# Mutating a minibinder against a thioesterase domain-containing protein

The target is a thioesterase domain-containing protein from Dothideomycetes.

Target sequence: MPDLHHDLDLPWCRELLSQPGLVDVEETAKTFPDGSVSNSMFHKTLYRNDAIKAHLMFRRPCTEPDSVRSTEECLLMAVGRDVDGMSGRAHGGFNSLILDQMLGACAHNSMPNKIPPATATMTVDYKAPISTPCVVLARAWVTEVTGRKVWLRGILQDGDGKVMASGKALFITARPASL

Starting binder: VRFTLSRDGDDEFLHRNVDGALVTVRMKDGDIRAIEIMRMDEDDLNSDGPVRLSPSVAAAVRAALAELRR

The predicted pose of the binder on its target:
Amino acid sequence: MPDLHHDLDLPWCRELLSQPGLVDVEETAKTFPDGSVSNSMFHKTLYRNDAIKAHLMFRRPCTEPDSVRSTEECLLMAVGRDVDGMSGRAHGGFNSLILDQMLGACAHNSMPNKIPPATATMTVDYKAPISTPCVVLARAWVTEVTGRKVWLRGILQDGDGKVMASGKALFITARPASL
Amino acid sequence: VRFTLSRDGDDEFLHRNVDGALVTVRMKDGDIRAIEIMRMDEDDLNSDGPVRLSPSVAAAVRAALAELRR
């Protein structure tokens, strides 16, 4: 594992990152060099300052009973105050944005398409407030694939496994084309 | 305006956002292996079959391929 950023250097994060079968994910492999797929919302807006102060994206074995893939996509992140809605509490929209990012990354990893699948619908249940600053884990896994349709579930949780928000989504893959 | 070339392993890719659609051409050894398109309009989201590229997009792809084959 790479050197751990000081904001992620918590006992539960070290335990998490020491699990067997964990594979680092290169987020830039999901972007196109012409900028047509840039993920600037994360790379330019959120992955800085007091928003997402530090993060690690990785893949690990998935133990969720409804998963149709062997792995899940994970994002461990240190979240600061710049994402607040009410003071000291992450904006509900930020929770949804993280879930959309991870569900999309998971869909993309699960399908052979070069173009990232696109969000068709997403439902988010808000279970508990995310008190900022904090460190949270986002998880996403695939529950069904039918043609171009990828159904997924995702969770934002703390180090004790308490669910802060959960999501269900449909993502749609790019269509094959001909000249 | 032209397609942008990139490489990933043994494959080469042409990418372009054209007329509100993202088009990607995967190539190996100068031959087209796959073409994908994502438009995100209602017809695209509800259709499951392959699509024939518009004449203007097809011409741009053919021009980009001719450049690579020189």
């Amino acid at each position: 594992m790479p050197d751990l950023h000081h904001d992620l250097d918590l006992p539960w994060c070290r335990e998490l990152l020491s699990q067997p079968g964990l594979v680092d994910v290169e987020e830039t492999a999901k972007t196109f060099p012409d900028g047509s797929v840039s993920n600037s919302m994360f790379h330019k807006t959120l992955y800085r300052n007091d928003a997402i102060k530090a993060h690690l994206m990785f893949r690990r074995p998935c133990t969720e009973p409804d998963s149709v893939r062997s792995t899940e996509e994970c994002l461990l992140m240190a979240v600061g105050r710049d994402v607040d809605g009410m003071s000291g509490r992450a904006h509900g929209g930020f929770n949804s944005l993280i879930l959309d990012q991870m569900l999309g990354a998971c869909a993309h990893n699960s399908m052979p398409n070069k173009i990232p699948p696109a969000t068709a619908t997403m439902t988010v249940d808000y279970k508990a407030p995310i008190s900022t600053p904090c460190v949270v884990l986002a998880r996403a896994w695939v529950t069904e694939v039918t043609g171009r349709k990828v159904w997924l579930r995702g969770i934002l949780q703390d180090g004790d496994g308490k669910v802060m928000a959960s999501g269900k989504a449909l993502f749609i893959t790019a269509r094959p084309a001909s000249l | 305006v032209r397609f942008t070339l990139s490489r990933d392993g043994d494959d080469e890719f042409l990418h372009r956002n054209v007329d509100g659609a993202l088009v990607t051409v995967r190539m190996k050894d100068g031959d087209i292996r796959a073409i994908e398109i994502m438009r995100m309009d209602e017809d695209d989201l509800n259709s499951d079959g392959p699509v024939r590229l518009s004449p203007s997009v097809a011409a741009a792809v053919r021009a980009a391929l001719a450049e690579l084959r020189r």

All structures here are computed, and the effects on binding are predictions that no experiment has tested.

## D44E/R62E

Is D44E/R62E predicted to make the binder bind better?

Prediction: No, binding stays about the same.

The binder's D44, in helix 1, forms salt bridges with target R148 and R175. The longer glutamate loses those bridges but keeps the negative charge and a backbone hydrogen bond to R148. Binder position 62, in helix 2, only grazes target L179 with either side chain. The starting design remains the template, the best design so far and the base for the next mutant.

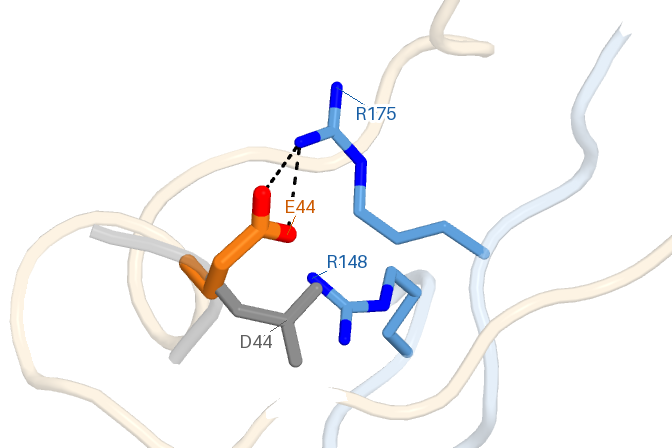
D44E beside target R148 and R175, with the old side chain gray, the new one orange and target residues blue. In every panel, a dashed line is a polar contact in that particular model; the discussion ignores those that don't recur across predictions.

## I37T

Is I37T predicted to strengthen or weaken binding?

Prediction: Neither, binding is roughly unchanged.

Binder position 37, in strand 4, makes a backbone hydrogen bond with target R175 and rests against target A177. Threonine preserves both contacts, plausibly because it branches close to the backbone, as isoleucine does. The template keeps I37.

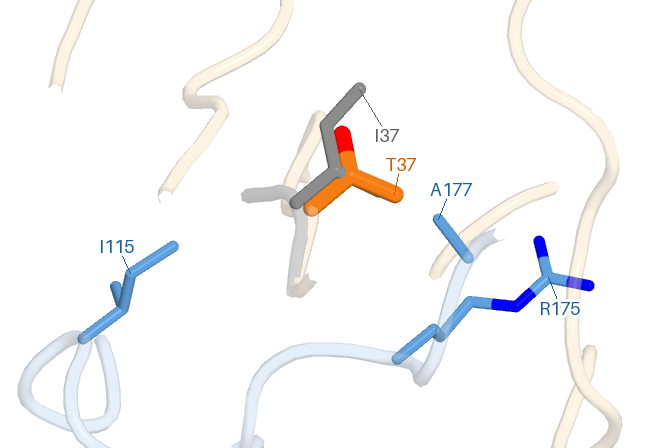
I37T with target I115, R175 and A177.

## F3Y/M38L

Is F3Y/M38L expected to be a stronger binder than the template?

Prediction: Yes, stronger.

In strand 4, the binder's M38 spreads across target I115, P117, A118, T173 and A174. Leucine keeps only I115 and A174, so broader contact cannot explain the gain. Its less flexible side chain may cost less to hold in place. Binder loop position 3 has no lasting target contact before or after, but neither mutation can be credited alone. Both enter the template.

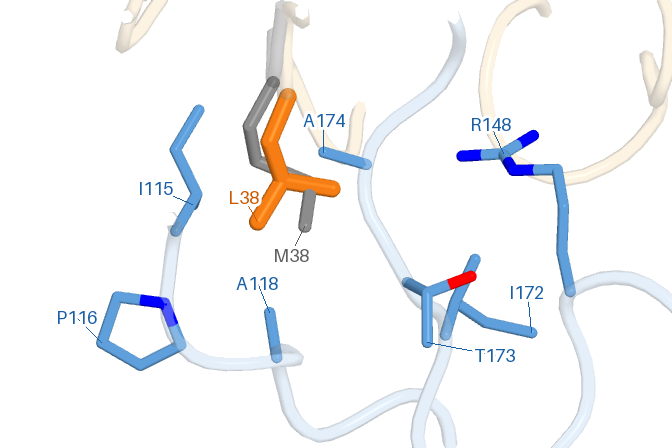
M38L among target residues including I115, A118, T173 and A174.

## T4R/V57I

Does T4R/V57I improve predicted binding?

Prediction: Yes, binding goes up.

Binder position 4, in strand 1, lies against target P33 as either threonine or arginine, while position 57, in helix 2, stays off the interface. Elsewhere, the binder's L38 picks up target A118. These small shifts do not reveal which mutation helps, and both are carried forward.

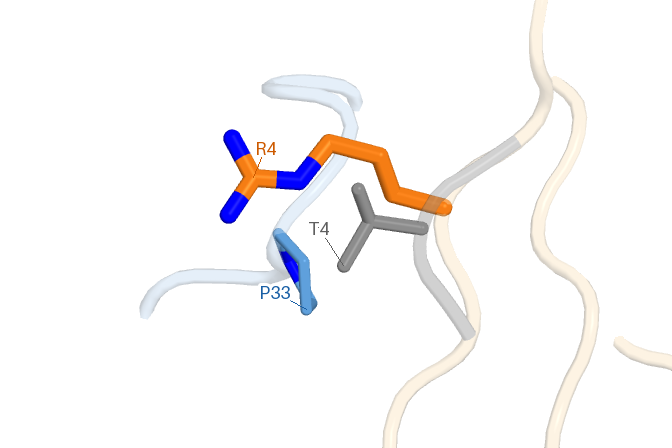
T4R next to target P33.

## L5M/E36D

Is L5M/E36D predicted to strengthen or weaken binding?

Prediction: It weakens binding by a wide margin.

The binder's E36, in strand 4, hydrogen bonds to target N113 and to the backbone of target K114 and I115. Aspartate has the same charge but is one carbon shorter, and it loses this whole network, merely resting against I115. In strand 1, the binder's M5 makes fuller contact with target P33 than leucine does. Lost reach at position 36 is the likeliest cause, though it is not tested alone. Neither mutation is kept.

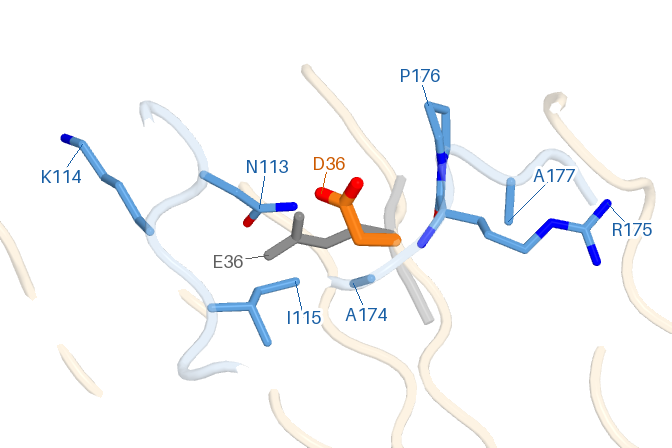
E36D with nearby target residues, including N113, K114 and I115.

## D48Y/L53Y

Is D48Y/L53Y expected to bind more strongly than the template?

Prediction: No, far more weakly.

Both binder residues sit in a loop. In the template, D48 makes a backbone hydrogen bond to target R175, while L53 touches target A177 and pairs with the backbone of target S178. The mutant cannot be placed reliably on the target, so its contacts are unknown. Bulky rings may disturb the loop's fit, and either could be responsible. The template is unchanged.

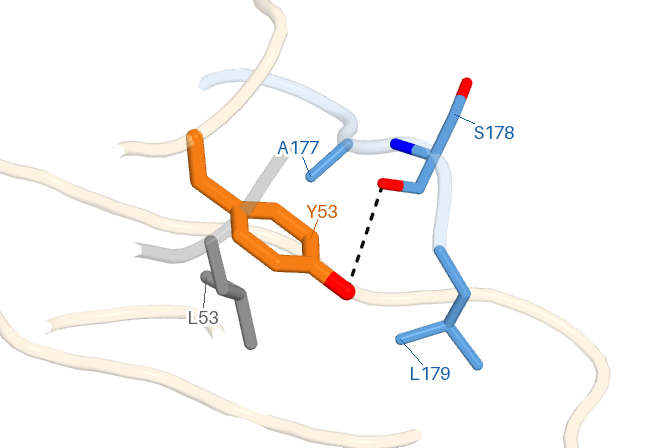
L53Y alongside target A177, S178 and L179.

## D44T/P50S

Does D44T/P50S give better predicted binding?

Prediction: No, it binds much worse.

Threonine at binder position 44 gives up the salt bridges to target R148 and R175 and the backbone hydrogen bond to R148, leaving only glancing contact. In the binder's loop, S50 keeps proline's contact with target P176 and adds a hydrogen bond to its backbone. Removing an acid beside the arginines probably hurts, although losing proline's rigidity could contribute. Both mutations are dropped.

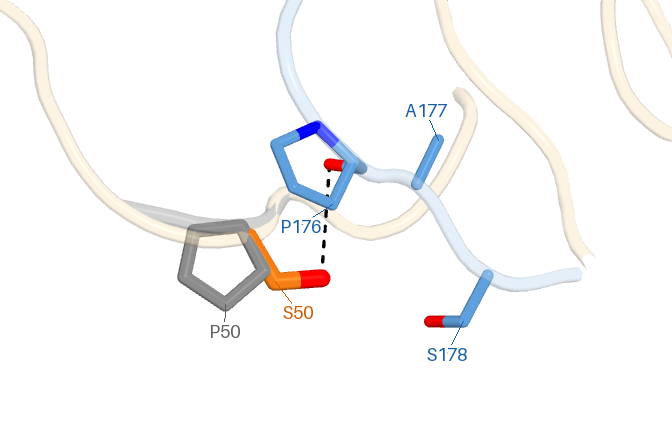
P50S near target P176, A177 and S178.

## I37Y

Is I37Y predicted to strengthen or weaken binding?

Prediction: It strengthens binding.

Tyrosine keeps strand 4's backbone hydrogen bond to target R175 but loses isoleucine's contact with target A177. Elsewhere, binder R4, E36 and M40 gain contacts with target F32, K114 and I172, respectively, while binder S6, H15 and L38 lose some contact. The gain belongs to this mutation, yet the ring has no steady target partner, so it may act by adjusting how the binder sits. Y37 joins the template.

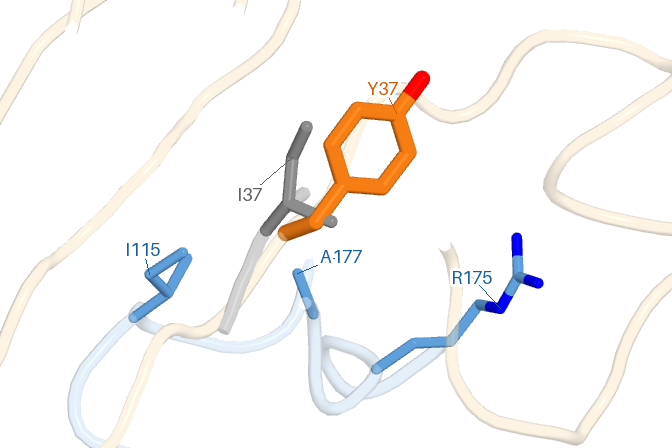
I37Y with target I115, R175 and A177.

## L22Q/D43V

Is L22Q/D43V predicted to be a stronger binder than the template?

Prediction: No, about equivalent.

The binder's L22, in strand 3, leans on target I115, and glutamine does the same, suggesting that this contact tolerates a polar tip. Binder position 43, in helix 1, does not engage the target in either form. The template stays as it is.

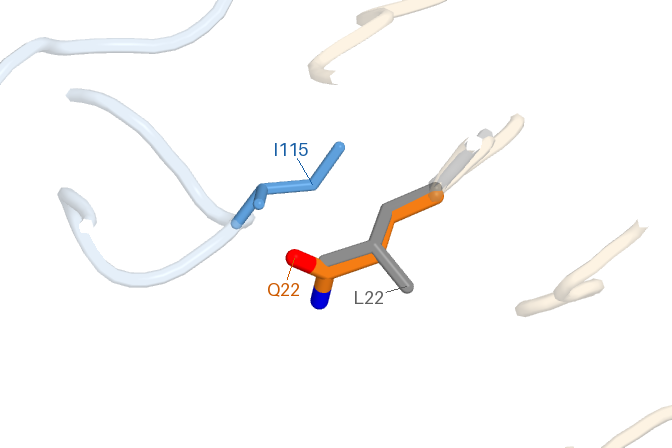
L22Q beside target I115.

## F13W/A60Q

Is F13W/A60Q expected to improve binding?

Prediction: No, it binds worse.

In binder strand 2, either aromatic ring at position 13 lies against target K114. Position 60, in the binder's helix 2, makes no lasting contact before or after. Binder I35 and R52 gain contacts with target S178 and L179, but binder E36 loses its hydrogen bond to target N113, which may matter more. The pair is set aside.

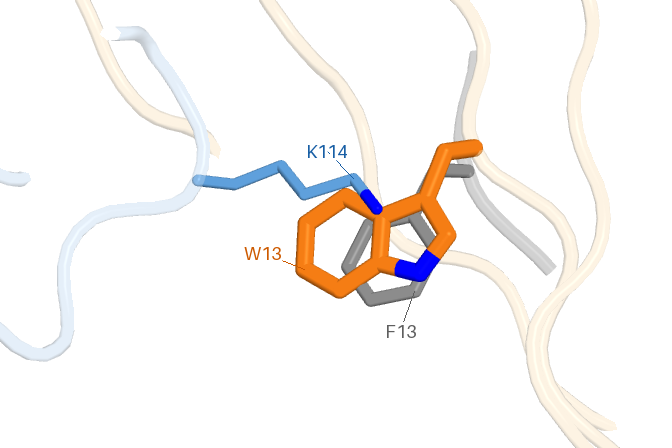
F13W against target K114.

## D44H

Is D44H predicted to strengthen or weaken binding?

Prediction: It weakens binding.

Histidine in helix 1 still hydrogen bonds to target R148 and R175, but the salt bridges disappear, and binder M40 loses touch with target A120 and I172. Across the mutants at position 44, the one with glutamate holds level even without salt bridges, while those with threonine or histidine fall behind. This suggests that negative charge near the arginines is what counts. D44 stays.

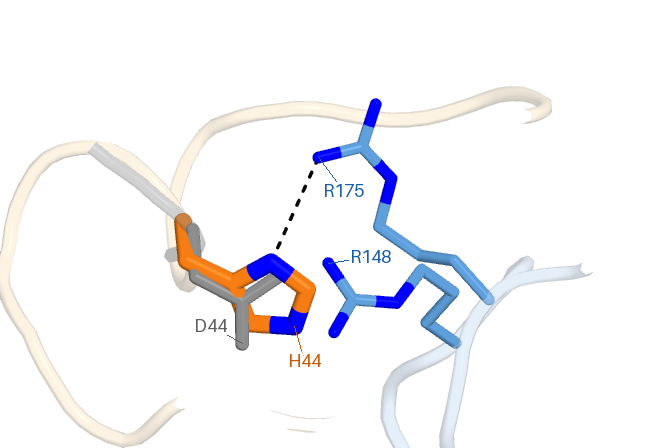
D44H with target R148 and R175.

## S6T/D8R

Is S6T/D8R expected to be a stronger binder than the template?

Prediction: No, weaker.

In binder strand 1, S6 skims target K30 and K114, and D8 also brushes K114. Threonine settles against target P33, while arginine finds no steady partner. Replacing an acid with a base near a lysine could be unfavorable, but these light contacts do not establish a cause. Neither mutation is retained.

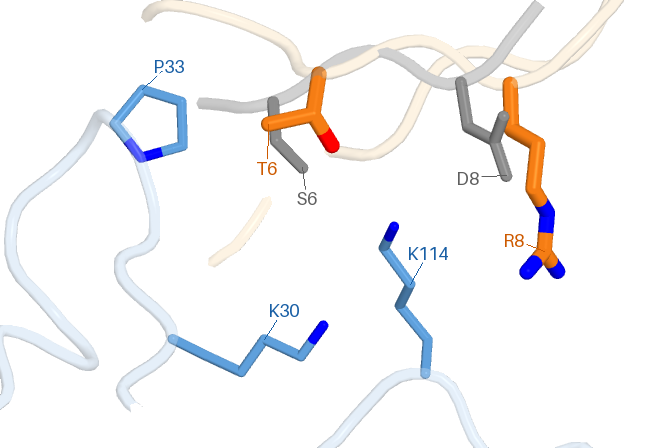
S6T/D8R with target K30, P33 and K114.

## F13W

Does F13W on its own improve predicted binding?

Prediction: No, binding goes down.

Tryptophan again keeps phenylalanine's contact with target K114, and binder E36 again loses its hydrogen bond to target N113. Both the setback and the lost bond therefore occur without A60Q. The larger ring may nudge this target loop out of its best alignment with E36. The template keeps F13.

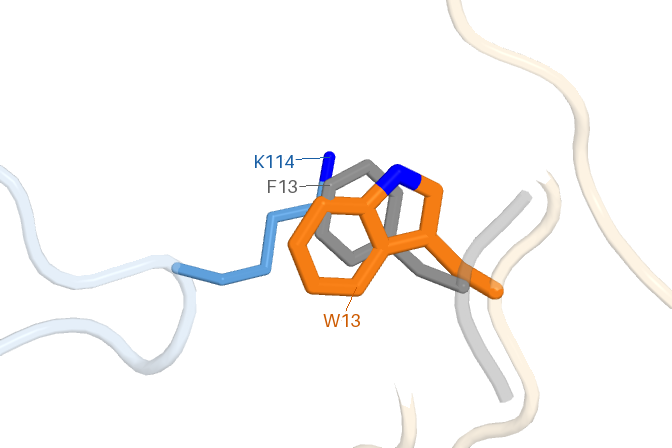
F13W next to target K114.

## H15N/Y37E

Is H15N/Y37E predicted to strengthen or weaken binding?

Prediction: It weakens binding.

The binder's H15, in strand 2, touches target K114, a contact the smaller asparagine loses. Glutamate at binder position 37 keeps the backbone hydrogen bond to target R175 but removes the tyrosine that helped earlier. Binder R39 also ends up near R175, bringing positive charges together. Any of these changes could contribute, and the template is unchanged.

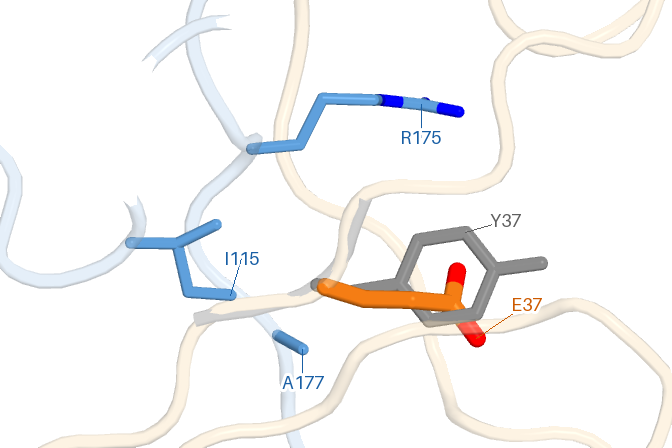
Y37E with target I115, R175 and A177.

## V23T/A58Y

Is V23T/A58Y expected to bind more strongly than the template?

Prediction: No, much more weakly.

Binder position 23, in strand 3, hardly reaches target I115 as valine or threonine. In helix 2, the binder's Y58 turns alanine's faint contact with target L179 into a fuller one. Other contacts come and go without explaining so large a drop. Added polarity in the strand or bulk in the helix might strain the binder's own fold. Both mutations are discarded.

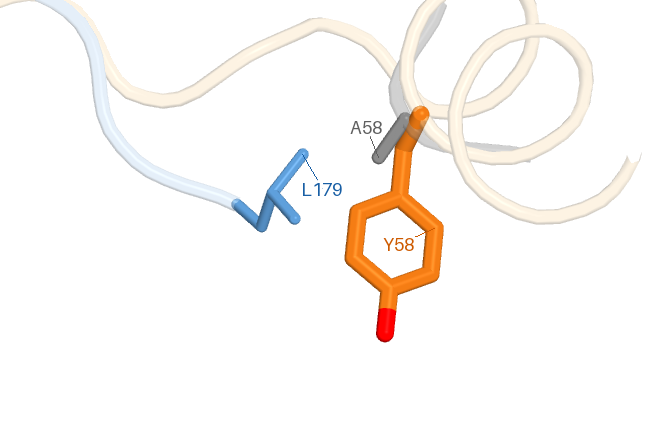
A58Y beside target L179.

## The final design: F3Y/T4R/I37Y/M38L/V57I

The best design combines F3Y/M38L, T4R/V57I and I37Y. It is predicted to bind far better than the starting design, with a confidently modeled interface.

Final binder: VRYRLSRDGDDEFLHRNVDGALVTVRMKDGDIRAIEYLRMDEDDLNSDGPVRLSPSIAAAVRAALAELRR

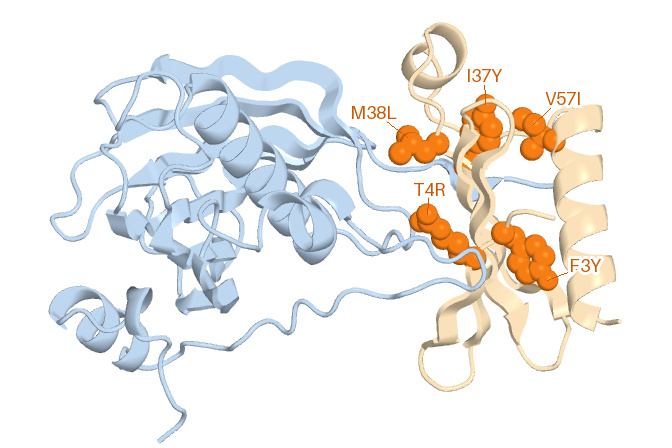
The final complex, with the target pale blue, the binder pale orange and the mutated side chains as orange spheres.

## What this target wants from a binder

The predictions favor a binder that grips the target's R175 to S178 stretch through backbone hydrogen bonds, here from I35 and Y37 in strand 4 and V51 and L53 in the loop. Tyrosine is the best residue tried at position 37, although its advantage appears indirect.

They also favor well-placed acids. Binder position 36 seems to need glutamate's reach to bond with the target's N113 to I115 loop, and position 44 suits a negative charge beside target R148 and R175. Around these, binder F13 and H15 lay rings against target K114, while hydrophobic L38, M40 and L45 cover the target patch around I115, A118 and I172.

The clearest things to avoid are tryptophan at binder position 13 and loss of the acid at 44. Evidence from paired mutations also cautions against shortening E36, reversing the charge of D8, and placing tyrosine at 48, 53 or 58. Extra contact alone is a poor guide, since some mutants gain contacts and still lose predicted affinity.